# Fitting a nanobody to a bacterial DUF4258 protein

A surface that mixes charged, hydroxyl-bearing and hydrophobic side chains poses a chemical problem: a binder must cover the greasy parts without leaving buried polar groups unpaired. The site considered here, on a bacterial DUF4258 domain-containing protein, is such a surface, with several arginines among its helices, strands and loops. Nothing was measured in a laboratory, so every structure is a model and every effect is judged from the computed interface.

Target sequence: MLEPPGLRFIRAHVRAKRYRLTTHATTVRLERSITIPALERALLTGEIIERYPHDRPYPSCLVFGWLASGDPLHVVCSRGNIEPALRIVTLYEPEDALWGSDYKTRKVRK

Starting nanobody: EVQLVESGGGLVQPGGSLRLSCTTSTSYFSIYFMGWYRQAPGKQRELVASILDDGNTDYADSMKGRFTISRDNARNTVFLEMNNLTTEDTAVYYCNALFLHRGDTKDDYWGQGTQVTVSS

Predicted starting complex, target first:
Amino acid sequence: MLEPPGLRFIRAHVRAKRYRLTTHATTVRLERSITIPALERALLTGEIIERYPHDRPYPSCLVFGWLASGDPLHVVCSRGNIEPALRIVTLYEPEDALWGSDYKTRKVRK
Amino acid sequence: EVQLVESGGGLVQPGGSLRLSCTTSTSYFSIYFMGWYRQAPGKQRELVASILDDGNTDYADSMKGRFTISRDNARNTVFLEMNNLTTEDTAVYYCNALFLHRGDTKDDYWGQGTQVTVSS
């Protein structure tokens, strides 16, 4: 079984341009006018805040990083068996309704 | 809610072939990761094959070379072509549609399954 991607894995693959965005992630990136260099910078300087070892089809994690604008960015990354092994599954700006002011701590939901 | 309807199961002799289909109710089919799983009596559900939104496929080791997953986004349908079947392939086969919205939020839908029985 693969483990969720760690920061070393993510950063090495990002630097090598060995990754792929999903159709959804590409759509969101373009709608939000996030350039590829900006996404990569957020991944290269960000931190893993959650891990999902049981995600299907592949284990994944949540990276928190910053855009140049000062806006927070959450990026879901998966590690699979097929090249490119790193996939950017989705990305979004964390909502204040769901995340604390640190953008890393989930608010309690009912 | 997304409805998934599997079809194409049935009784087949060893060495035979079947083609399973799974039609979805969503107009957003193209963003979903699709998969086929199976569950034999007394066993855990296991992955058979998956196909990502970009068409890339992955197979469980024991299925490689015999089974082919494909998708037709225009018809909101995923297929599983099964060849050279053996009695060990007897199971209920389930279609799965998966889309990850956010870190903790996902669409994870399952069909009701279609029975495949390989018997001489």
């Amino acid at each position: 079984m693969l483990e969720p991607p760690g920061l070393r894995f993510i950063r090495a693959h990002v630097r090598a341009k060995r990754y792929r965005l999903t159709t959804h992630a590409t759509t969101v990136r373009l709608e939000r006018s996030i350039t590829i260099p900006a996404l990569e910078r957020a991944l290269l300087t960000g931190e893993i805040i959650e891990r999902y070892p049981h995600d299907r089809p592949y284990p994944s994690c949540l990276v928190f990083g910053w855009l140049a604008s000062g806006d927070p960015l959450h990026v879901v990354c998966s590690r699979g068996n097929i090249e490119p092994a790193l996939r950017i599954v989705t990305l979004y700006e964390p909502e204040d309704a769901l995340w604390g002011s640190d953008y890393k701590t989930r608010k309690v939901r009912k | 809610e997304v409805q998934l309807v599997e079809s194409g199961g049935g009784l087949v002799q060893p060495g035979g072939s079947l083609r399973l289909s799974c039609t979805t109710s969503t107009s957003y089919f193209s963003i979903y990761f699709m998969g086929w799983y199976r569950q034999a009596p007394g066993k855990q559900r296991e992955l058979v094959a998956s196909i990502l939104d970009d068409g890339n496929t992955d197979y469980a080791d024991s299925m490689k070379g015999r089974f082919t997953i494909s998708r037709d986004n225009a018809r909101n349908t995923v297929f599983l072509e099964m060849n050279n079947l053996t009695t060990e392939d007897t199971a209920v086969y389930y279609c799965n549609a998966l889309f990850l919205h956010r870190g903790d939020t996902k669409d994870d839908y399952w069909g009701q399954g279609t029975q495949v029985t390989v018997s001489s």

Residues are numbered sequentially along each chain, without an antibody numbering scheme. All changes are in the binder, and each step is compared with the current lead, initially the starting nanobody.

## Step 1

The combination p.Phe33Asp + p.Asp53Ser + p.Asp58Asn is predicted to be severely damaging. In the current lead, Phe33 of CDR1 rests against target Thr22 and Pro57. In CDR2, Asp53 hydrogen-bonds to target Thr23, while Asp58 hydrogen-bonds to target Tyr58 and touches Ile82. The variant has no reliable pose. Putting a charge in place of a packed ring could be costly, but the three effects cannot be separated.

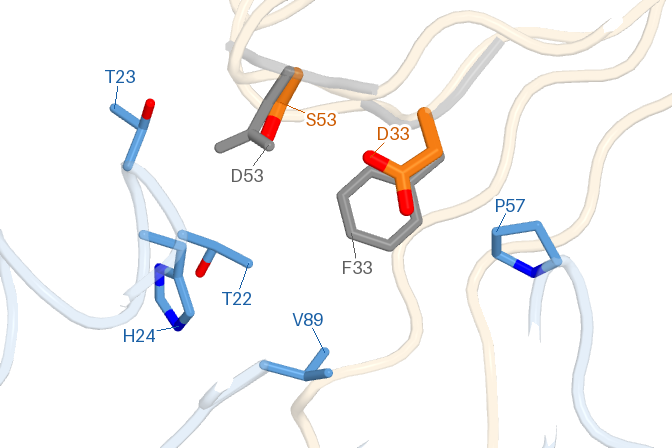
Changes p.Phe33Asp + p.Asp53Ser overlaid on the earlier pose near target Thr22, Thr23 and Pro57, with old side chains gray, new ones orange and target residues blue. Only one of the repeated predictions is pictured each time, with dashes for its possible hydrogen bonds; the text counts only contacts that most of the models share.

## Step 2

A heavily damaging effect is predicted for p.Asp53Asn + p.Leu98Tyr + p.Leu100Ser. Besides Asp53, this alters two CDR3 leucines: Leu98, against target Arg56, and Leu100, against target Val89. No convincing complex forms in the model. Asparagine removes a charge, tyrosine needs more room and serine gives up hydrophobic surface, so any of them could contribute.

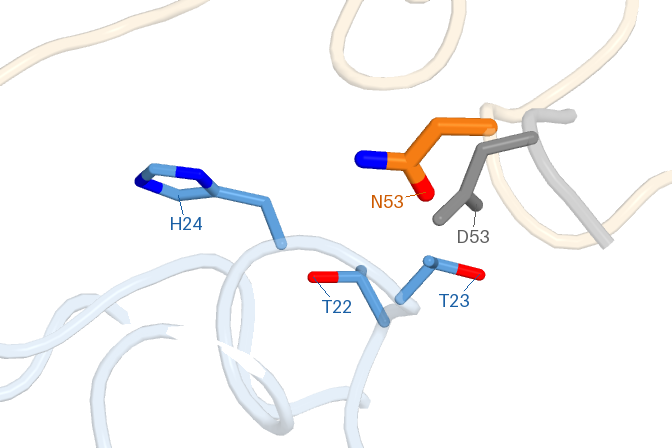
Change p.Asp53Asn beside target Thr22, Thr23 and His24.

## Step 3

On its own, p.Phe33Tyr is predicted to be tolerated, with essentially no effect. Tyrosine lies against target Thr22 and Pro57 just as phenylalanine does, suggesting room for the hydroxyl but no benefit from it. The current lead stays.

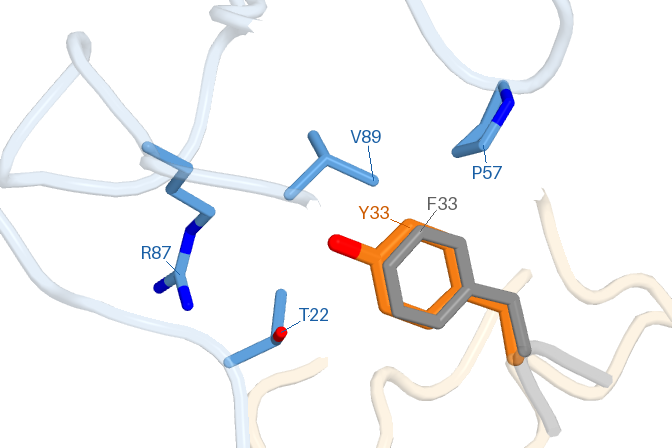
Change p.Phe33Tyr near target Thr22 and Pro57.

## Step 4

The change p.Gly103Ala is predicted to be tolerated, making little difference. This CDR3 glycine only grazes the target, whereas alanine's methyl group meets target Tyr92. The pose also shifts, bringing binder Tyr32 onto target Thr22, Pro57 and Val89. In exchange, binder Phe33 leaves target Thr22, binder Phe99 leaves target His24, and binder Asp58 loses its bond to target Tyr58. Gains and losses appear to cancel, and alanine is not kept.

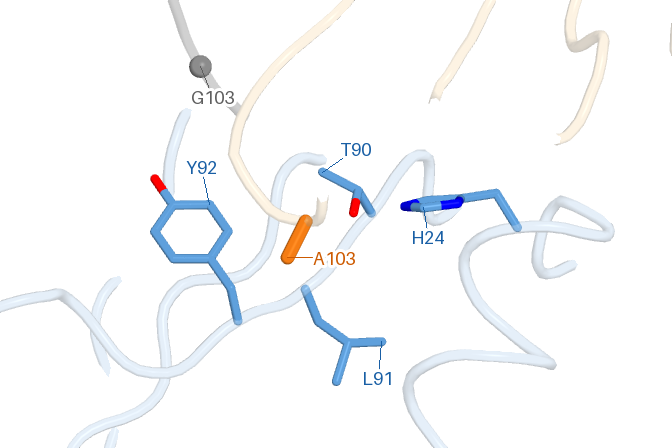
Change p.Gly103Ala near target His24 and Tyr92, with the old binder overlaid on the new pose.

## Step 5

The change p.Phe29Ser is predicted to be clearly advantageous. Neither side chain at this CDR1 position holds a steady contact with the target. The pose shifts with the same exchange of contacts as in step 4, including binder Tyr32 settling onto target Thr22, Pro57 and Val89. Since that exchange brought no benefit before, contacts alone do not explain the gain, and an effect on loop shape is only a possibility. The variant becomes the current lead.

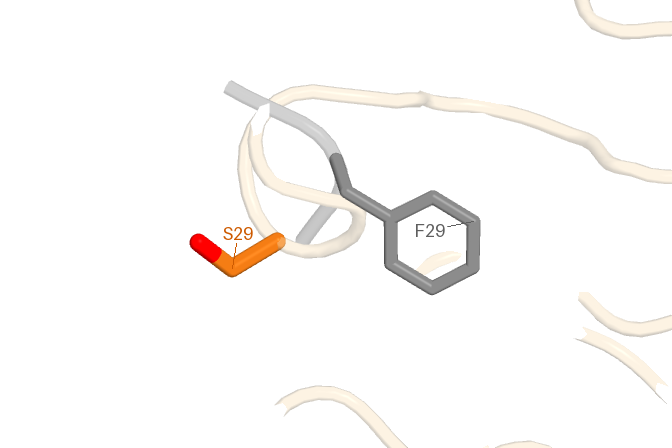
Change p.Phe29Ser with the old binder overlaid on the new pose and no target residue close enough to draw.

## Step 6

Together, p.Tyr32Ser + p.His101Tyr + p.Asp108Gly are predicted to be severely damaging. Serine removes the newly seated CDR1 ring, and glycine removes a CDR3 salt bridge to target Arg56. Binder His101 bonds to target His24 through its backbone, which tyrosine could in principle still do. With no dependable pose for the variant, the cause stays unresolved.

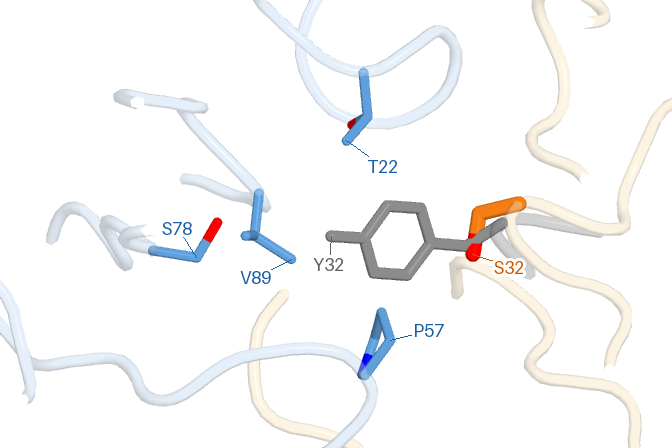
Change p.Tyr32Ser overlaid on the earlier pose near target Thr22, Pro57 and Val89.

## Step 7

The prediction for p.Tyr32Arg + p.Leu98His + p.Arg102Met is strongly damaging. The first two put charged or polar groups where binder Tyr32 covers its largely nonpolar patch and binder Leu98 leans on target Arg56. The third forfeits a CDR3 salt bridge to target Glu31. Each is a plausible liability, and the model cannot place the variant with confidence.

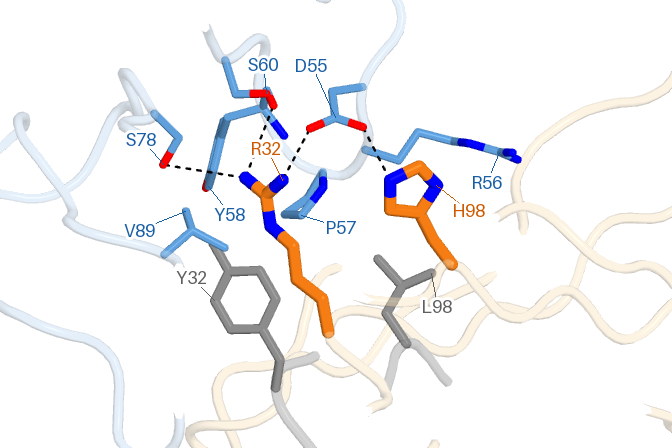
Changes p.Tyr32Arg + p.Leu98His near target Arg56, Pro57 and Val89.

## Step 8

By itself, p.Asp53Tyr is predicted to be severely damaging. Binder Asp53 hydrogen-bonds to both the backbone and the side chain of target Thr23, a job well suited to a compact carboxylate. With tyrosine, no credible pose remains. The ring probably cannot reproduce that geometry and may crowd the site.

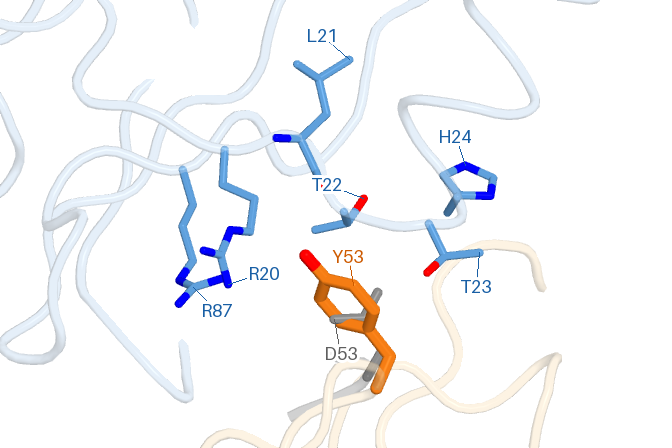
Change p.Asp53Tyr overlaid on the earlier pose near target Thr22, Thr23 and His24.

## Step 9

Combining p.Tyr32Phe + p.Asp54Ala + p.Asp104Pro is predicted to be highly damaging. Binder Tyr32 loses its hydroxyl, and two acids disappear: Asp54 in CDR2, paired with target Arg20 and Arg87, and Asp104 in CDR3, paired with target Arg106. The variant's position is uncertain, and this step alone cannot show which loss matters.

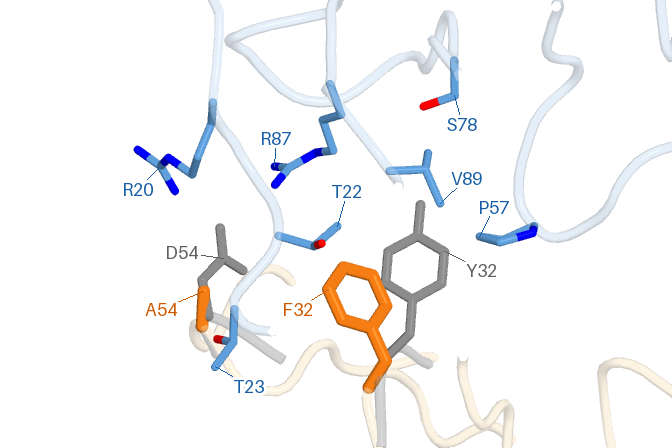
Changes p.Tyr32Phe + p.Asp54Ala overlaid on the earlier pose near target Arg20, Thr22, Pro57 and Arg87.

## Step 10

Taken alone, p.Asp54Ala is predicted to be severely damaging. Alanine cannot form the salt bridges to target Arg20 and Arg87, and again no reliable pose emerges. A carboxylate shared by two arginines appears to be an anchor. Its removal would be enough to account for step 9.

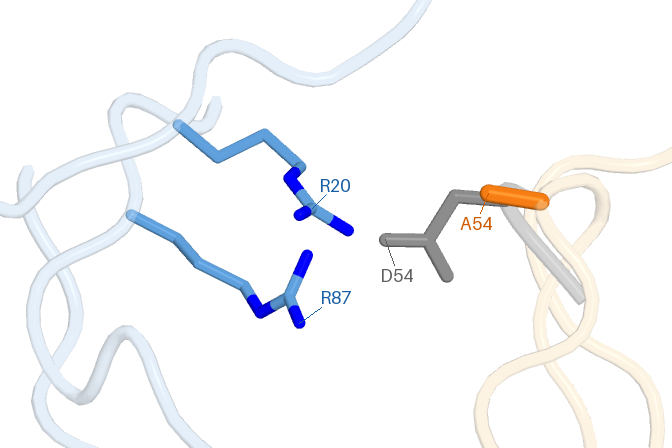
Change p.Asp54Ala overlaid on the earlier pose beside target Arg20 and Arg87.

## Step 11

The single change p.Tyr32Phe is predicted to be plainly damaging, though less so than the preceding one. Phenylalanine keeps the packing against target Thr22, Pro57 and Val89, while binder Arg102 comes close to the like-charged target Arg32. Repulsion might contribute, but no hydrogen bond is seen for the tyrosine hydroxyl, so its advantage is not fully explained.

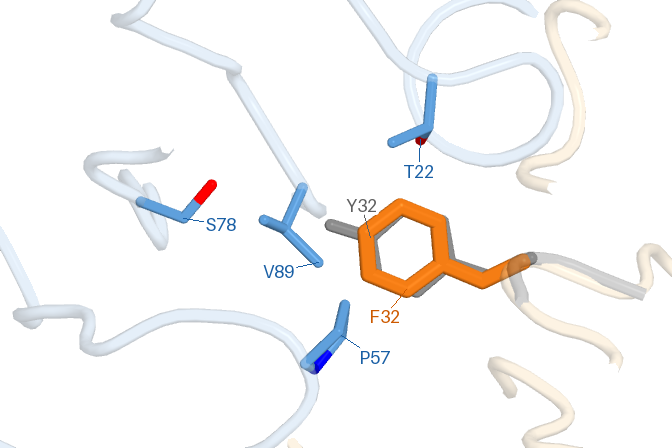
Change p.Tyr32Phe near target Thr22, Pro57, Ser78 and Val89.

## Step 12

A severely damaging effect is predicted for p.Tyr32Met. The flat ring on target Thr22, Pro57 and Val89 gives way to a flexible chain, and the model finds no settled pose. Hydrophobicity alone seems insufficient: phenylalanine preserves the pose at a cost, and tyrosine does best.

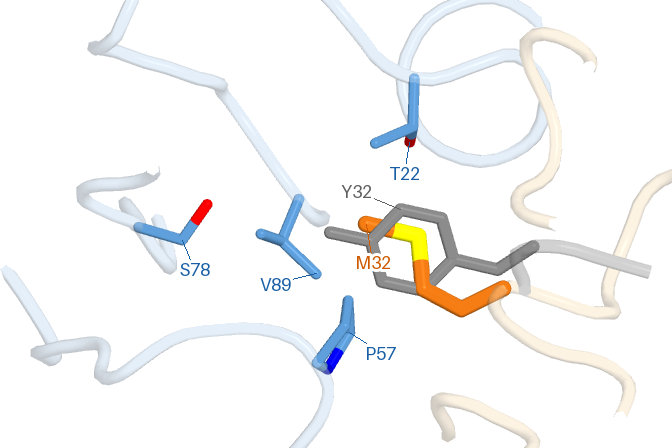
Change p.Tyr32Met near target Thr22, Pro57 and Val89.

## Step 13

The set p.Asp58Lys + p.Leu100Ile + p.Arg102Phe is predicted to be heavily damaging. In the current lead, binder Asp58 hydrogen-bonds to target Asn81, binder Leu100 nestles among target Thr22, His24 and Val89, and binder Arg102 pairs with target Glu31. The variant cannot be positioned reliably. Charge reversal, altered branching and a lost salt bridge are all possible causes.

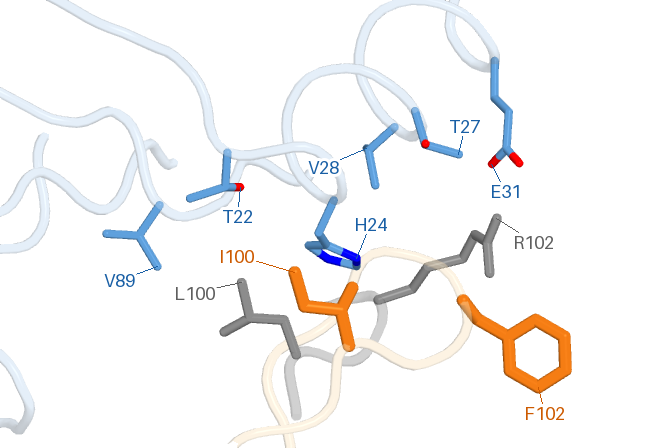
Changes p.Leu100Ile + p.Arg102Phe overlaid on the earlier pose near target His24, Glu31 and Val89.

## Step 14

Together, p.Phe33Tyr + p.Asp104Pro + p.Thr105Asn are predicted to be clearly advantageous. Binder Tyr33 keeps the contact with target Pro57, and position 105 has no steady partner before or after. Binder Pro104 gives up the salt bridge to target Arg106 but lies against target Tyr52 as well as Tyr92. Elsewhere, binder His101 gains a backbone bond to target Thr90 and binder Arg102 meets target Val28, while binder Tyr32 leaves target Val89.

Proline packs well against aromatic rings and stiffens loops, which could explain the gain, although it is not tested alone. All three changes enter the current lead.

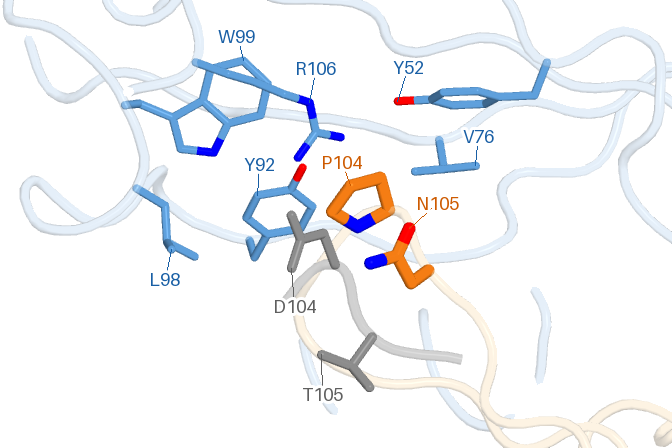
Changes p.Asp104Pro + p.Thr105Asn near target Tyr52, Tyr92 and Arg106.

## Step 15

A clearly advantageous result is predicted for p.Ile31Leu + p.Asn56Ser + p.Asp108Ser. Position 31 in CDR1 makes no lasting contact, and position 56 in CDR2 only brushes target Ile82 and Arg87 with either residue. Binder Ser108 replaces the salt bridge to target Arg56 with a hydrogen bond, suggesting that a neutral partner suffices there. The contacts give no obvious reason for the gain. All three changes are carried forward.

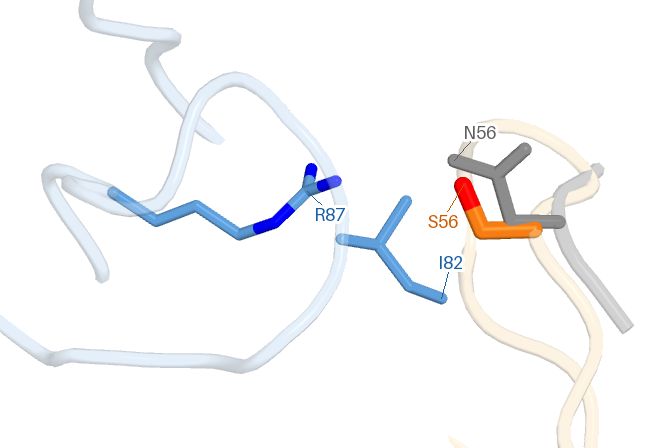
Change p.Asn56Ser near target Ile82 and Arg87.

## Step 16

The combination p.Leu52Phe + p.Arg102Phe + p.Lys106Arg is predicted to be severely damaging. In CDR2, Phe52 trades leucine's contact with target Arg87 for Pro57, Tyr58 and Ile82. Binder Phe102 escapes the nearby charge of target Arg32, but loses the Glu31 salt bridge and firm packing on Val28 and Tyr92. Binder Arg106 keeps lysine's salt bridge to target Asp55 but not its bond to the backbone of target Arg56.

Binder Tyr37 and Leu98 also lose hold of target Arg56. The new packing and a bond from binder Asp58 to target Asn81 apparently cannot offset these losses.

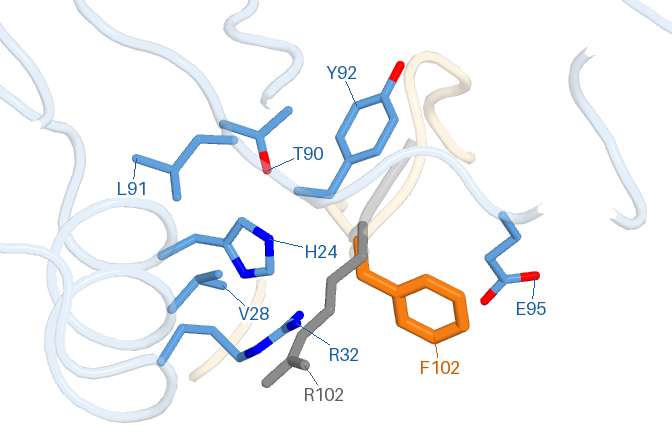
Change p.Arg102Phe near target His24, Val28, Arg32 and Tyr92.

## Step 17

For p.Tyr32Lys + p.Arg102Val + p.Pro104Trp, the predicted effect is strongly damaging. Lysine replaces the ring on target Thr22 and Pro57, valine cannot pair with target Glu31, and tryptophan is far bulkier than the proline beside target Tyr52 and Tyr92. No trustworthy pose is available to distinguish these liabilities.

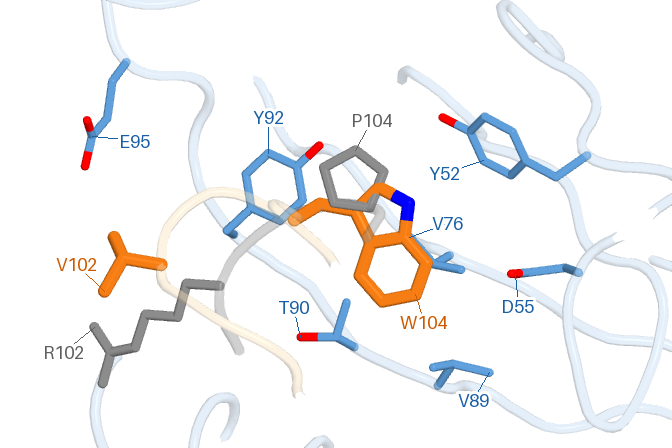
Changes p.Arg102Val + p.Pro104Trp near target Tyr52, Val76 and Tyr92.

## Step 18

The set p.Thr57Phe + p.Leu98Gln + p.Gly103Gln is predicted to be severely damaging. Position 57 in CDR2 still only skims target Ile82. Binder Gln98 adds a bond to the backbone of target Arg56, and binder Gln103 reaches the target's Tyr92, Glu95 and Leu98. Binder Tyr32 and Asp53 also gain packing.

However, binder Asn96 loses its bond to target Arg56, binder Leu100 leaves target Thr22, and binder His101 loses its backbone bond to target Thr90. The new contacts may come at the expense of how CDR3 sits.

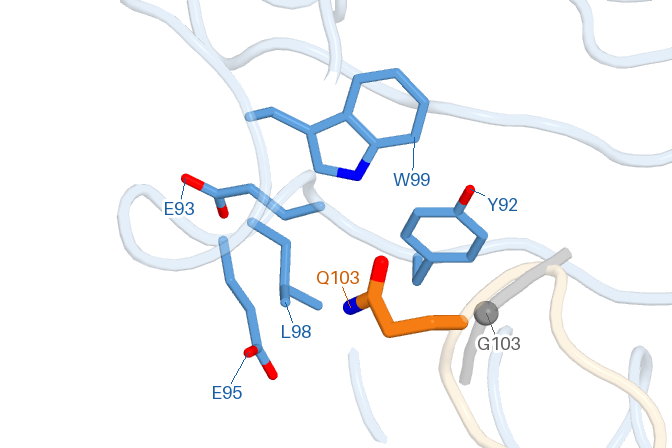
Change p.Gly103Gln near target Tyr92, Glu95 and Leu98.

## Step 19

Jointly, p.Tyr32Gly + p.Leu52Val + p.Asp54Pro are predicted to be heavily damaging. They remove the ring on target Thr22 and Pro57, shorten the side chain against target Arg87, and delete the salt bridges to target Arg20 and Arg87. The model yields no convincing pose, consistent with the sensitivity of binder positions 32 and 54 to single changes.

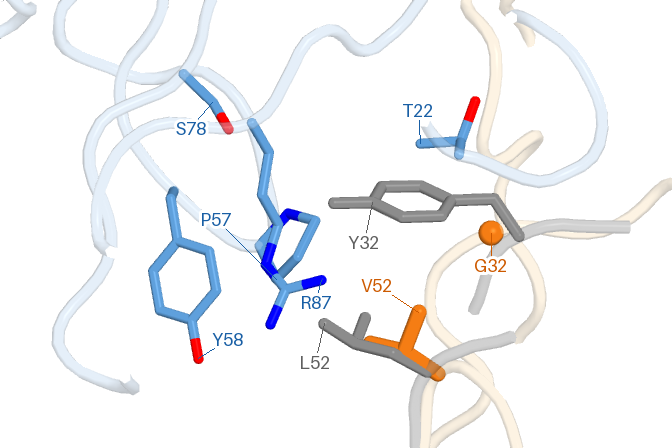
Changes p.Tyr32Gly + p.Leu52Val overlaid on the earlier pose near target Thr22, Pro57 and Arg87.

## What this target wants

The best design comes from step 15 and carries p.Phe29Ser + p.Ile31Leu + p.Phe33Tyr + p.Asn56Ser + p.Asp104Pro + p.Thr105Asn + p.Asp108Ser. It is predicted to be far better than the start, with a confidently modelled interface.

Final nanobody: EVQLVESGGGLVQPGGSLRLSCTTSTSYSSLYYMGWYRQAPGKQRELVASILDDGSTDYADSMKGRFTISRDNARNTVFLEMNNLTTEDTAVYYCNALFLHRGPNKDSYWGQGTQVTVSS

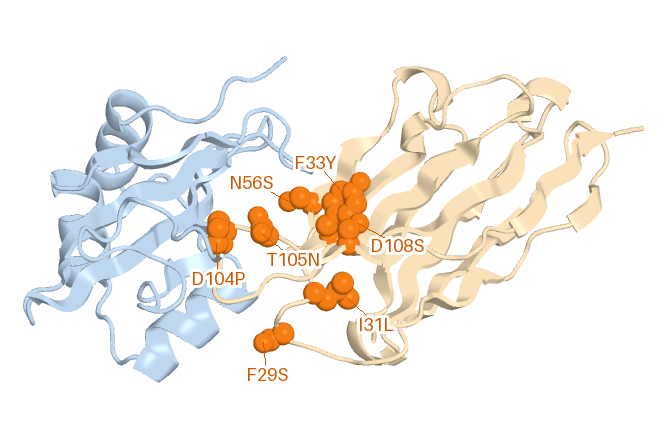
The final complex, with the target pale blue, the binder pale orange and side chains that differ from the start shown as orange spheres.

The predictions most directly favor three binder residues: Asp53 for hydrogen bonds to target Thr23, Asp54 for salt bridges to target Arg20 and Arg87, and Tyr32 for packing on target Thr22 and Pro57. Beside them, either phenylalanine or tyrosine suits binder position 33.

Evidence for the rest of the interface comes from combined changes and modelled contacts, so it is less certain. It favors leucines at binder positions 52, 98 and 100, Arg102 opposite target Glu31, and a compact Pro104 against target Tyr52 and Tyr92. It also favors keeping the backbone bonds of binder His101, the pairing of binder Lys106 with target Asp55, and hydrogen bonds to target Arg56 from the binder's framework Tyr37 and CDR3 Asn96 and Ser108.

The predictions argue against replacing the two CDR2 anchor acids or Tyr32, and against adding bulk that gains contacts while unseating CDR3. They leave room to exchange the acids at binder positions 104 and 108, and to vary positions such as 29 that have no steady contact with the target.